A helical surface that mixes greasy side chains with long, charged ones poses a chemical problem: a binder must cover nonpolar patches without leaving buried charges unpaired. The target here, large ribosomal subunit protein uL29 from Chloroflexota, offers such a surface to an antibody Fv. All structures and binding effects below are predicted, and none has been measured.

Target sequence: MDISEIRGLSDADLEAQLLDAKQELWKIRFDLATRQEKNYSRLPATRKRIARILTVMTERQHAAADAGSDDAAQPAPAEPQKAAS

Starting antibody: VH: QVQLQQWGAGLLKPSETLSLTCAVYGGSLSGYFWSWIRQPPGKGLEWIGEIAASGLTNYNPSLKSRVTMSVDTSKNQFSLKVSSVTAADTAVYFCARFDPEFGGMDVWGKGTTVTVSS VL: QSVLTQPPSASGTPGQRVSISCSGSSSEIRYSDVWWYQQLPGTAPKLLIFGDDKRPSGVPDRFSGSKSGTSASLAISGLRSEDEADYYCAADSILEFEWVFGTGTKVTVL

This is the structural model for those sequences.
Amino acid sequence: MDISEIRGLSDADLEAQLLDAKQELWKIRFDLATRQEKNYSRLPATRKRIARILTVMTERQHAAADAGSDDAAQPAPAEPQKAAS
Amino acid sequence: QVQLQQWGAGLLKPSETLSLTCAVYGGSLSGYFWSWIRQPPGKGLEWIGEIAASGLTNYNPSLKSRVTMSVDTSKNQFSLKVSSVTAADTAVYFCARFDPEFGGMDVWGKGTTVTVSS
Amino acid sequence: QSVLTQPPSASGTPGQRVSISCSGSSSEIRYSDVWWYQQLPGTAPKLLIFGDDKRPSGVPDRFSGSKSGTSASLAISGLRSEDEADYYCAADSILEFEWVFGTGTKVTVL
Repeated sequence: MDISEIRGLSDADLEAQLLDAKQELWKIRFDLATRQEKNYSRLPATRKRIARILTVMTERQHAAADAGSDDAAQPAPAEPQKAAS
Repeated sequence: QVQLQQWGAGLLKPSETLSLTCAVYGGSLSGYFWSWIRQPPGKGLEWIGEIAASGLTNYNPSLKSRVTMSVDTSKNQFSLKVSSVTAADTAVYFCARFDPEFGGMDVWGKGTTVTVSS
Repeated sequence: QSVLTQPPSASGTPGQRVSISCSGSSSEIRYSDVWWYQQLPGTAPKLLIFGDDKRPSGVPDRFSGSKSGTSASLAISGLRSEDEADYYCAADSILEFEWVFGTGTKVTVL
């Protein structure tokens, strides 16, 4: 999943993707330690995915803090996540 | 009940290579990561890196250029080398077992004091 | 610089509850698990809490962990004299595959 696809996700989907990538990372580390996985390139790929997700989450947190004034901090209605991205 | 016993030279001069060894008793190297952690006098803990029985390593990026780890499966041991030491490398060095089930270091060696003269 | 901040000290009398805070960034605390280690004087650290709030076998249930936002906490209920030690939080820096340890808290039993 590239960065543009990640930017299209809702905050809830980003958190779900982060949890999924963290679980994958632990599984790869365990499989390499037990020699059940031999493809070492999966570690950098999973780390890159996590880095992209965290980058987008941090950008959104900064945007929310900057928009903590009166017009962007309003309780948003339940807007369609796909339409907003 | 797994126990770790560690040893190595305790007094070094600047530019020398620190070399420490950790032996594993009561368990296998396989299935775990084996870590080195250091603690400067009166300071907190710093993770140095880890190695698996396969030889796969992962090092603290700030130390990576000076750190080498190895395993000797025939002796059930793993080792740390830190090259080009300075006074900043003075610390107690611990070996530890990283258990993937807990995601943490659940068995520790007793520590080895390493002093780098100024 | 990845630093997990803890109060330098905490104290209580036997039987009381003591809490230790651990503060960091979102990548260290909110989005990563938090571990706690006990270090008795002159000894190696011992794992007390993993995965924010889980105890390894053999750790008494008077030790508990919790997390909210960018802050984690270790609580020691029913404080005993043998709990006098240094306590470190830790987080796994996912991107760098390194442990980041807290500054440490010395717990004194009065």

Antibody residues are marked HC (heavy chain) or LC (light chain), and unmarked residues belong to the target. Numbering is sequential along each chain and follows no antibody scheme. Each mutant is made from, and compared with, the current lead, initially the starting antibody.

## Mutant 1

What does HC S54N do in CDR-H2? Predicted affinity is about unchanged, so the mutation is not kept. The starting antibody has no reliable placement on the target. In the mutant, the new amide hydrogen-bonds to the backbone of Leu32, apparently for little gain.

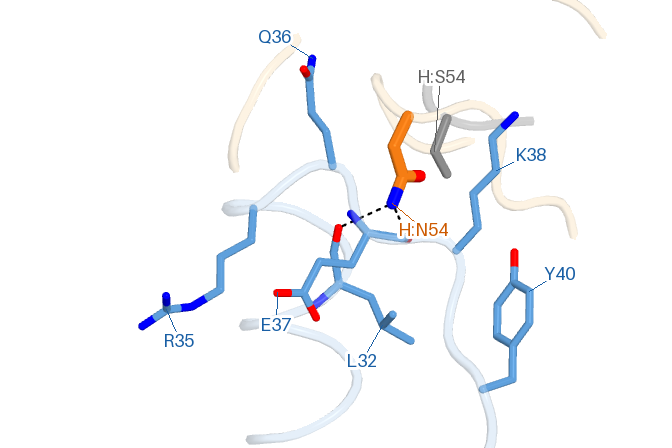
HC S54N near Leu32 and Arg35, with the old side chain gray, the new one orange and target residues blue. Throughout, dashed lines are the polar contacts of just the one model drawn; the discussion ignores those that don't recur across predictions.

## Mutant 2

How do LC L95W and LC F97I fare in CDR-L3? Together they are expected to hurt. One position gains an aromatic side chain and the other loses one, but neither antibody docks convincingly, so contacts offer no explanation.

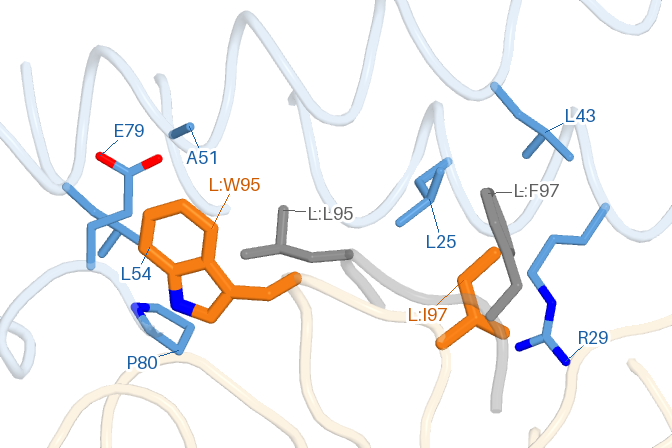
LC L95W and LC F97I with Leu25, Arg29, Leu43, Ala51 and Leu54.

## Mutant 3

What if HC E50R reverses a charge in CDR-H2? Predicted affinity decreases. Added positive charge might suit an arginine-rich site poorly, though without a dependable complex that is a guess.

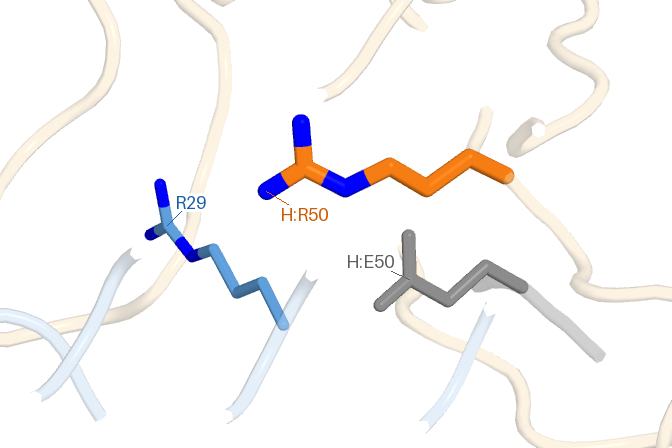
HC E50R beside Arg29.

## Mutant 4

Does HC G31A in CDR-H1 matter? It is expected to make little difference, and glycine stays. The added methyl group only grazes Phe30 and Thr34, probably burying little surface.

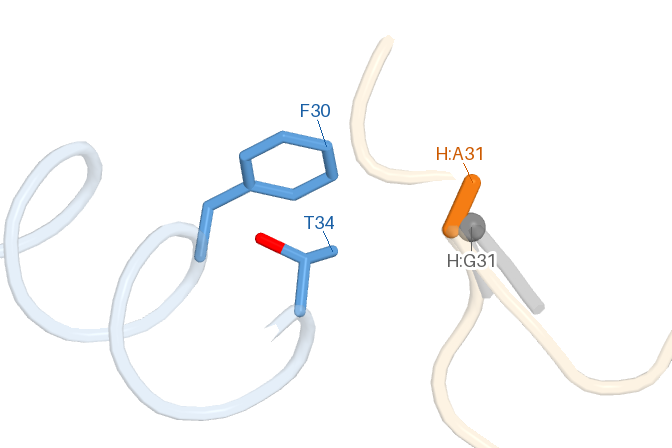
HC G31A near Phe30 and Thr34, with the old antibody laid onto the new pose.

## Mutant 5

What comes of pairing LC I94L with LC F97P in CDR-L3? Predicted affinity holds roughly level, and neither is kept. Proline replaces an aromatic ring and restricts the backbone, but the binding geometry remains too uncertain to interpret.

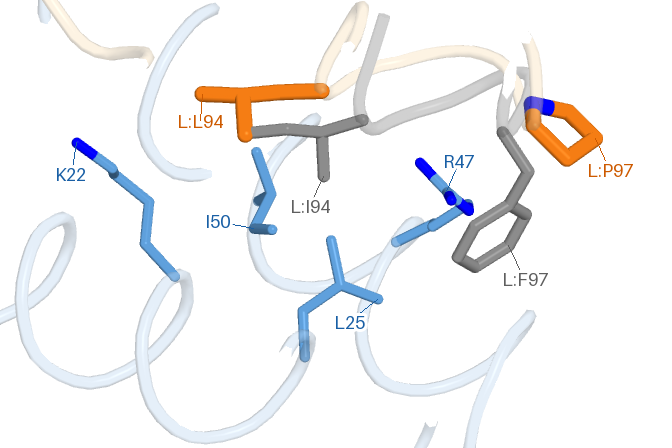
LC I94L and LC F97P near Lys22, Leu25, Arg47 and Ile50, with the old antibody laid onto the new pose.

## Mutant 6

How does CDR-H3 respond to HC P100I? No real change in affinity is predicted, so proline remains. The branched side chain leaves the antibody still without a well-defined position on the target.

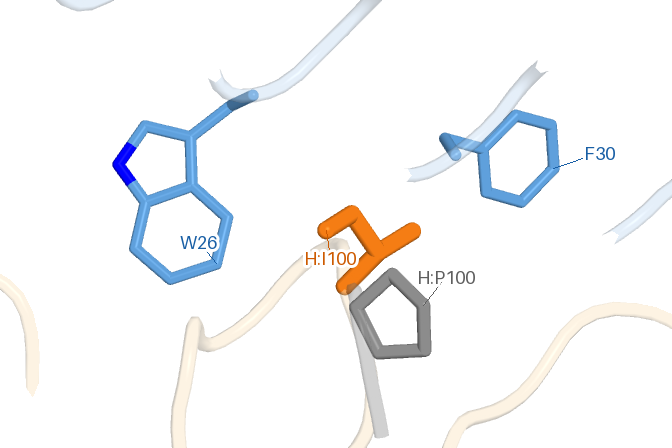
HC P100I with Trp26 and Phe30.

## Mutant 7

What does LC F97Y do by adding a hydroxyl in CDR-L3? It is expected to hurt. Burying an unpaired hydroxyl can be costly, but there are no trustworthy contacts to show whether that happens here.

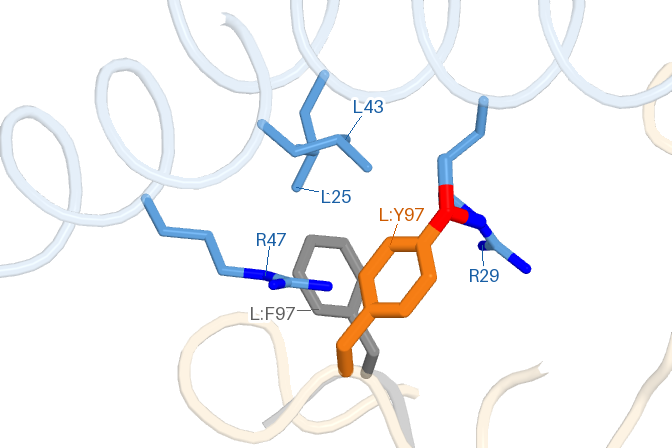
LC F97Y among Leu25, Arg29, Leu43 and Arg47.

## Mutant 8

What happens when LC D92F trades an acid for a ring in CDR-L3? Predicted affinity increases greatly, and this mutant becomes the current lead. The antibody now has a defined placement, with LC Phe92 lying against Trp26 and Arg29. A phenyl ring can cover both an indole and the flat face of arginine, and probably tolerates burial much better than aspartate.

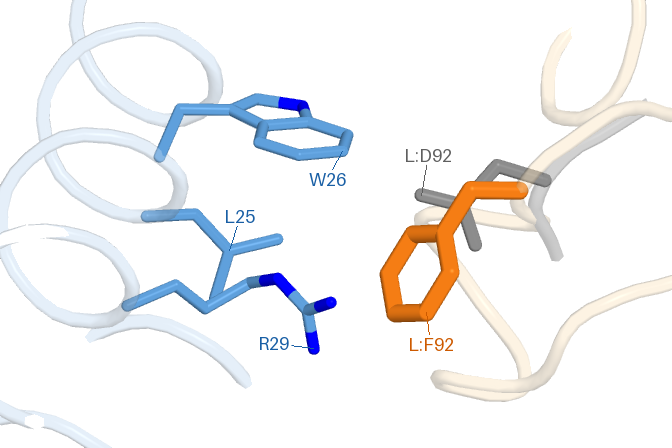
LC D92F with Leu25, Trp26 and Arg29.

## Mutant 9

And a ring for an acid, LC F97E, in the same loop? This mutation is expected to hurt. LC Phe97 nestles among Leu25, Arg29, Leu43 and Arg47, whereas glutamate keeps only Arg47, forming a salt bridge. The antibody shifts and LC Ile94 picks up Lys22, but the gains apparently cannot repay the lost nonpolar packing.

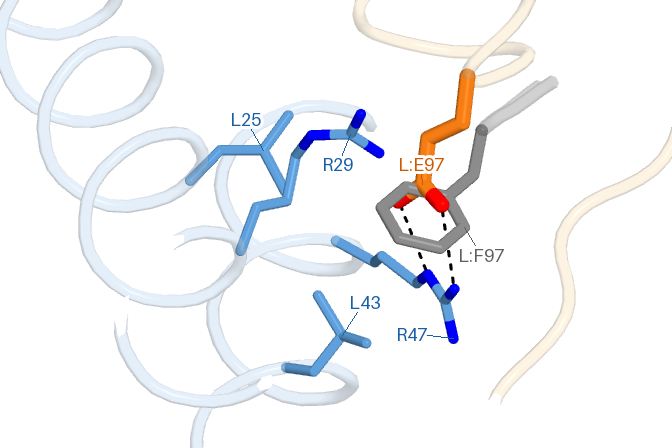
LC F97E among Leu25, Arg29, Leu43 and Arg47.

## Mutant 10

How does LC Y31D in CDR-L1 combine with LC I94L in CDR-L3? Predicted affinity decreases sharply. In the current lead, LC Tyr31 rests on Glu15 and Leu18, while LC Ile94 meets Leu18, Leu25 and Ile50. The mutant no longer docks reliably. Aspartate may be repelled by Glu15, but the pair leaves the blame unresolved.

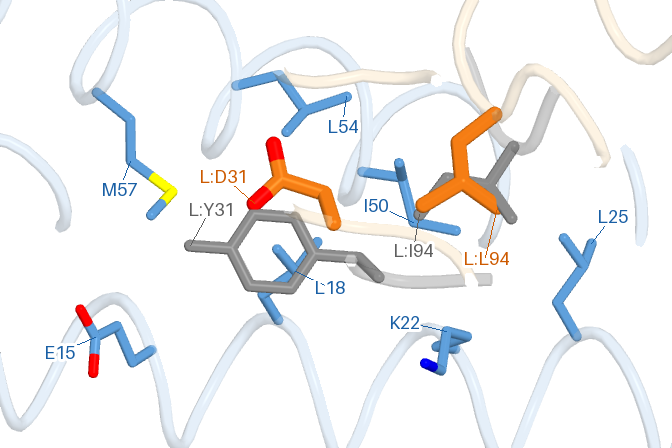
LC Y31D and LC I94L with Glu15, Leu18, Leu25 and Ile50.

## Mutant 11

What follows from enlarging two CDR-H3 residues with HC P100F and HC G103L? The pair is expected to help, and both join LC D92F in the current lead. HC Pro100 reached only Phe30; with the antibody repositioned, HC Phe100 spans Trp26, Arg29, Phe30 and Ala33. HC position 103 makes no lasting target contact before or after. Broader aromatic packing is a plausible cause, although neither mutation is tested alone.

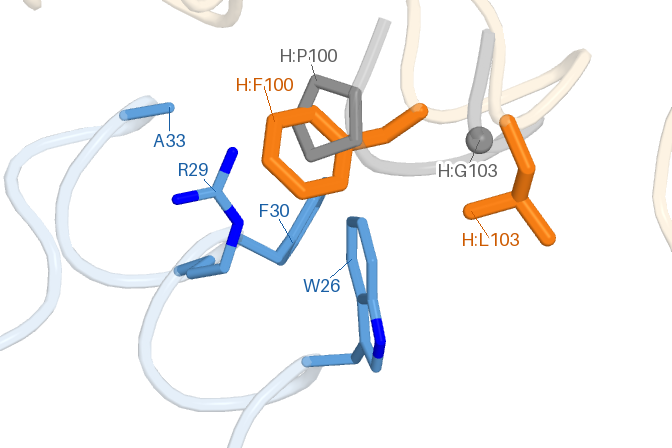
HC P100F and HC G103L with Trp26, Arg29, Phe30 and Ala33, the old antibody laid onto the new pose.

## Mutant 12

What is the effect of LC S27R in CDR-L1? Predicted affinity decreases. Serine merely brushes Leu54, while arginine lies against it, so the extra contact does not explain the loss. Confining a flexible, charged side chain beside leucine may cost more than it returns.

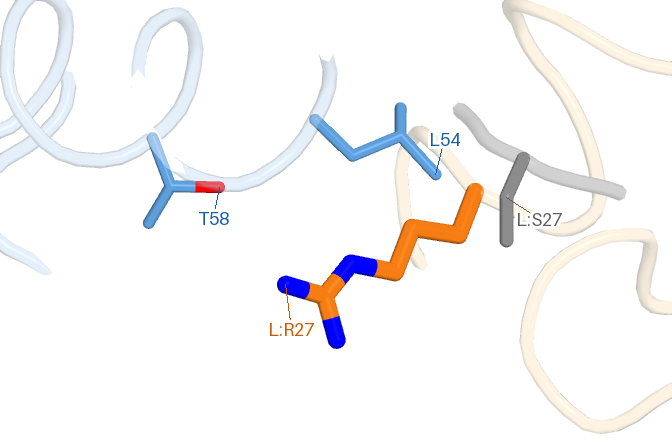
LC S27R near Leu54 and Thr58.

## Mutant 13

How does HC A52Y fare in CDR-H2? It is expected to hurt. Alanine sits lightly against Leu32 and Ala33; tyrosine presses on Leu32 and hydrogen-bonds to Arg29. However, HC Leu56 loses Leu32 and LC Trp35 loses Trp26, suggesting that the bulk disturbs existing packing.

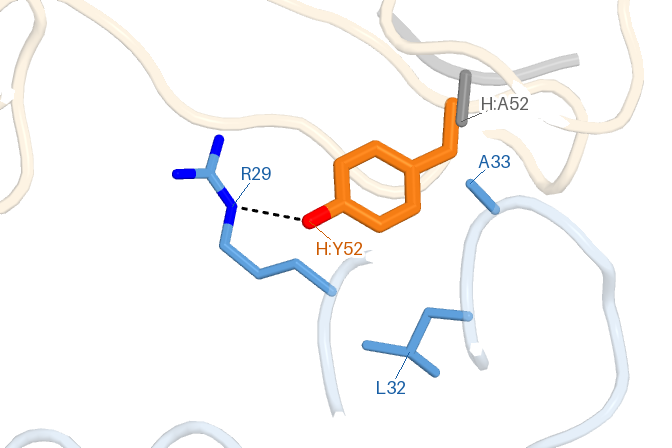
HC A52Y with Arg29, Leu32 and Ala33.

## Mutant 14

What if LC W99L shrinks a CDR-L3 side chain? Predicted affinity decreases. LC Trp99 touches the target's Trp26, while leucine finds no stable partner, presumably lacking the reach. A new contact between HC Leu56 and Tyr40 does not appear to compensate.

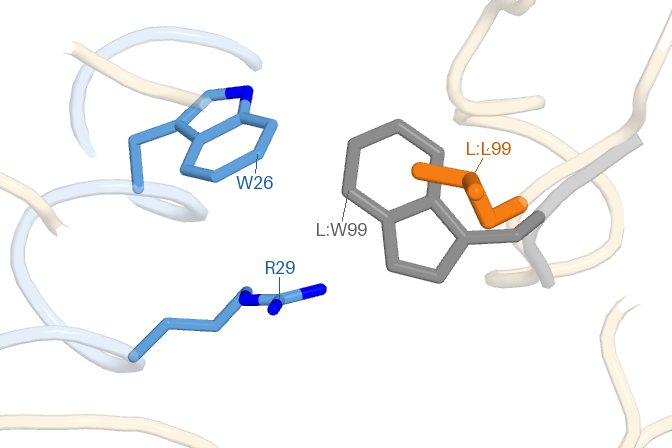
LC W99L near Trp26 and Arg29.

## Mutant 15

What do HC A52K in CDR-H2 and LC F92W in CDR-L3 do together? They are expected to hurt badly. Tryptophan retains the contacts with Trp26 and Arg29. Lysine leans on Leu32, which alanine only skimmed, and the backbone hydrogen bond from HC Ala53 to Arg35 disappears. Crowding at HC position 52 would fit the tyrosine result too, but either mutation could contribute.

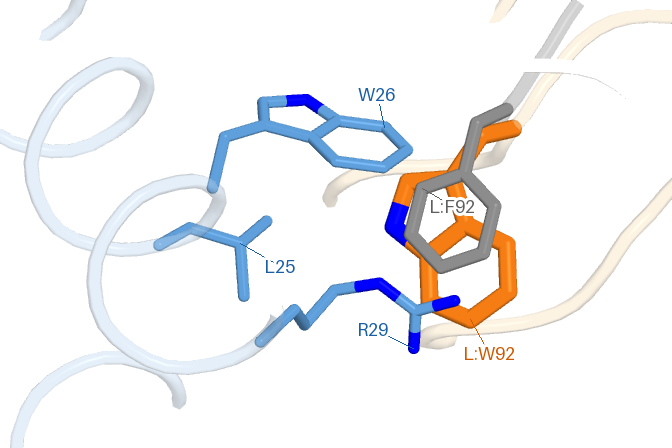
LC F92W with Leu25, Trp26 and Arg29.

## Mutant 16

How about HC S30M in CDR-H1 with HC E50W in CDR-H2? Predicted affinity decreases steeply. In the current lead, HC Ser30 hardly reaches Ala33 and Thr34, while HC Glu50 forms a salt bridge with Arg29. The mutant has no credible docking arrangement. Losing that charge pair is a likely factor, consistent with HC E50R, though methionine's part is unknown.

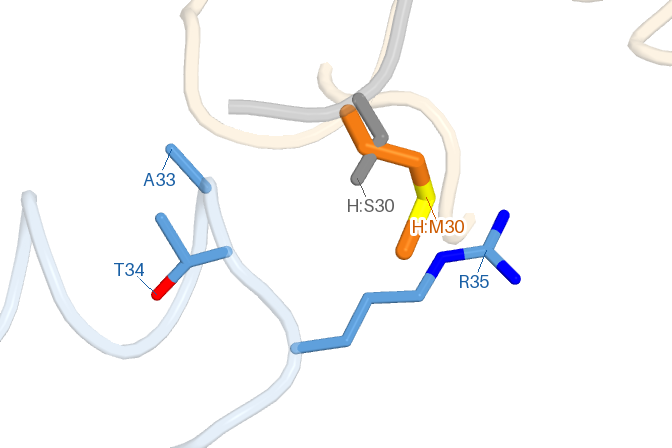
HC S30M near Ala33, Thr34 and Arg35, with the mutant laid onto the earlier design's pose.

## Mutant 17

What does LC I94L do alone in CDR-L3? It is expected to hurt. Isoleucine contacts Leu18, Leu25 and Ile50, while leucine meets Lys22, Ile50 and Leu54. The antibody shifts, gaining a backbone hydrogen bond from LC Tyr31 to Lys22. It loses the HC Ala53 bond to Arg35, HC Phe100 packing against Trp26, and the LC Asp33 salt bridge to Lys22. Side-chain branching seems to matter once there is a defined interface, which mutant 5 lacked.

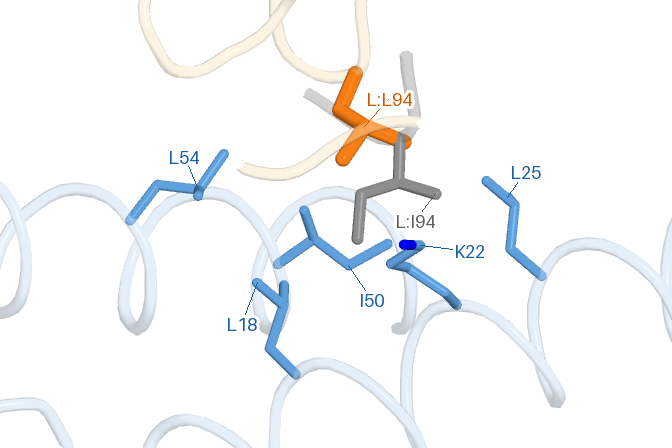
LC I94L among Leu18, Lys22, Leu25, Ile50 and Leu54.

## Mutant 18

What results when LC D53N in CDR-L2 accompanies LC F97E in CDR-L3? Predicted affinity decreases greatly. Glutamate again exchanges broad packing for a salt bridge to Arg47, while LC Tyr31 gains hydrogen bonds to Lys22 and Gln61. LC position 53 has no persistent target contact either way, so contacts do not explain why the loss exceeds that of mutant 9, which also came from a different lead.

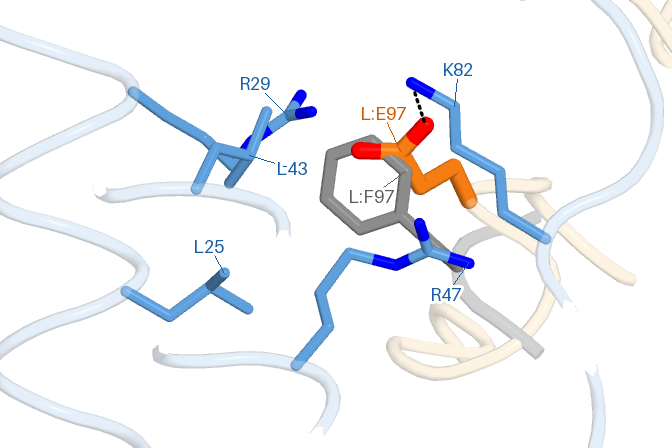
LC F97E with Leu25, Arg29, Leu43 and Arg47.

## What the predictions favor

The best design overall is mutant 11, carrying LC D92F, HC P100F and HC G103L. Its predicted affinity is far above the starting antibody's, and its interface is modelled with moderate confidence.

Final antibody: VH: QVQLQQWGAGLLKPSETLSLTCAVYGGSLSGYFWSWIRQPPGKGLEWIGEIAASGLTNYNPSLKSRVTMSVDTSKNQFSLKVSSVTAADTAVYFCARFDFEFLGMDVWGKGTTVTVSS VL: QSVLTQPPSASGTPGQRVSISCSGSSSEIRYSDVWWYQQLPGTAPKLLIFGDDKRPSGVPDRFSGSKSGTSASLAISGLRSEDEADYYCAAFSILEFEWVFGTGTKVTVL

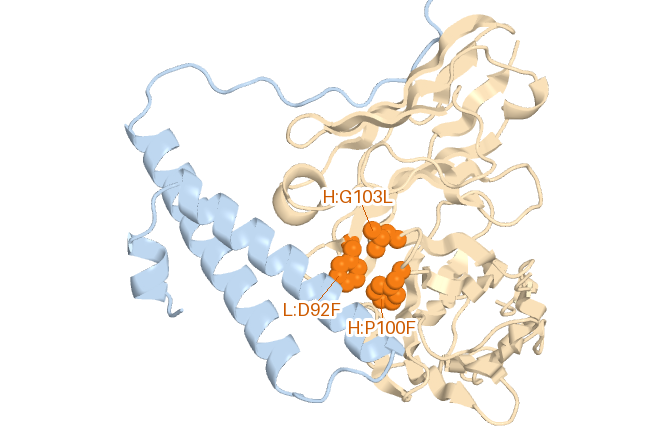
The final complex, with the target pale blue, the antibody pale orange and side chains that differ from the start as orange spheres.

The predictions favor aromatic rings around Trp26 and Arg29. LC Phe92 and HC Phe100 contact both, while HC Phe98, LC Trp35 and LC Trp99 also surround Trp26. HC Phe33 flanks Arg29, and HC Glu50 pairs with its charge.

The neighboring nonpolar patch calls for closely fitting hydrophobic side chains: LC Ile94 on Leu18, Leu25 and Ile50, LC Leu95 on Ala51 and Leu54, and LC Phe97 on Leu25 and Leu43. LC Tyr31 adds packing and a hydrogen bond to Glu15. Other polar links join LC Asp33 to Lys22, and the backbones of HC Gly31 and HC Ala53 to Ala33 and Arg35, respectively.

The predictions disfavor bulk at HC position 52, arginine at LC position 27, leucine at LC positions 94 and 99, and replacing HC Glu50. They also argue against giving up the broad packing of LC Phe97 for a single salt bridge.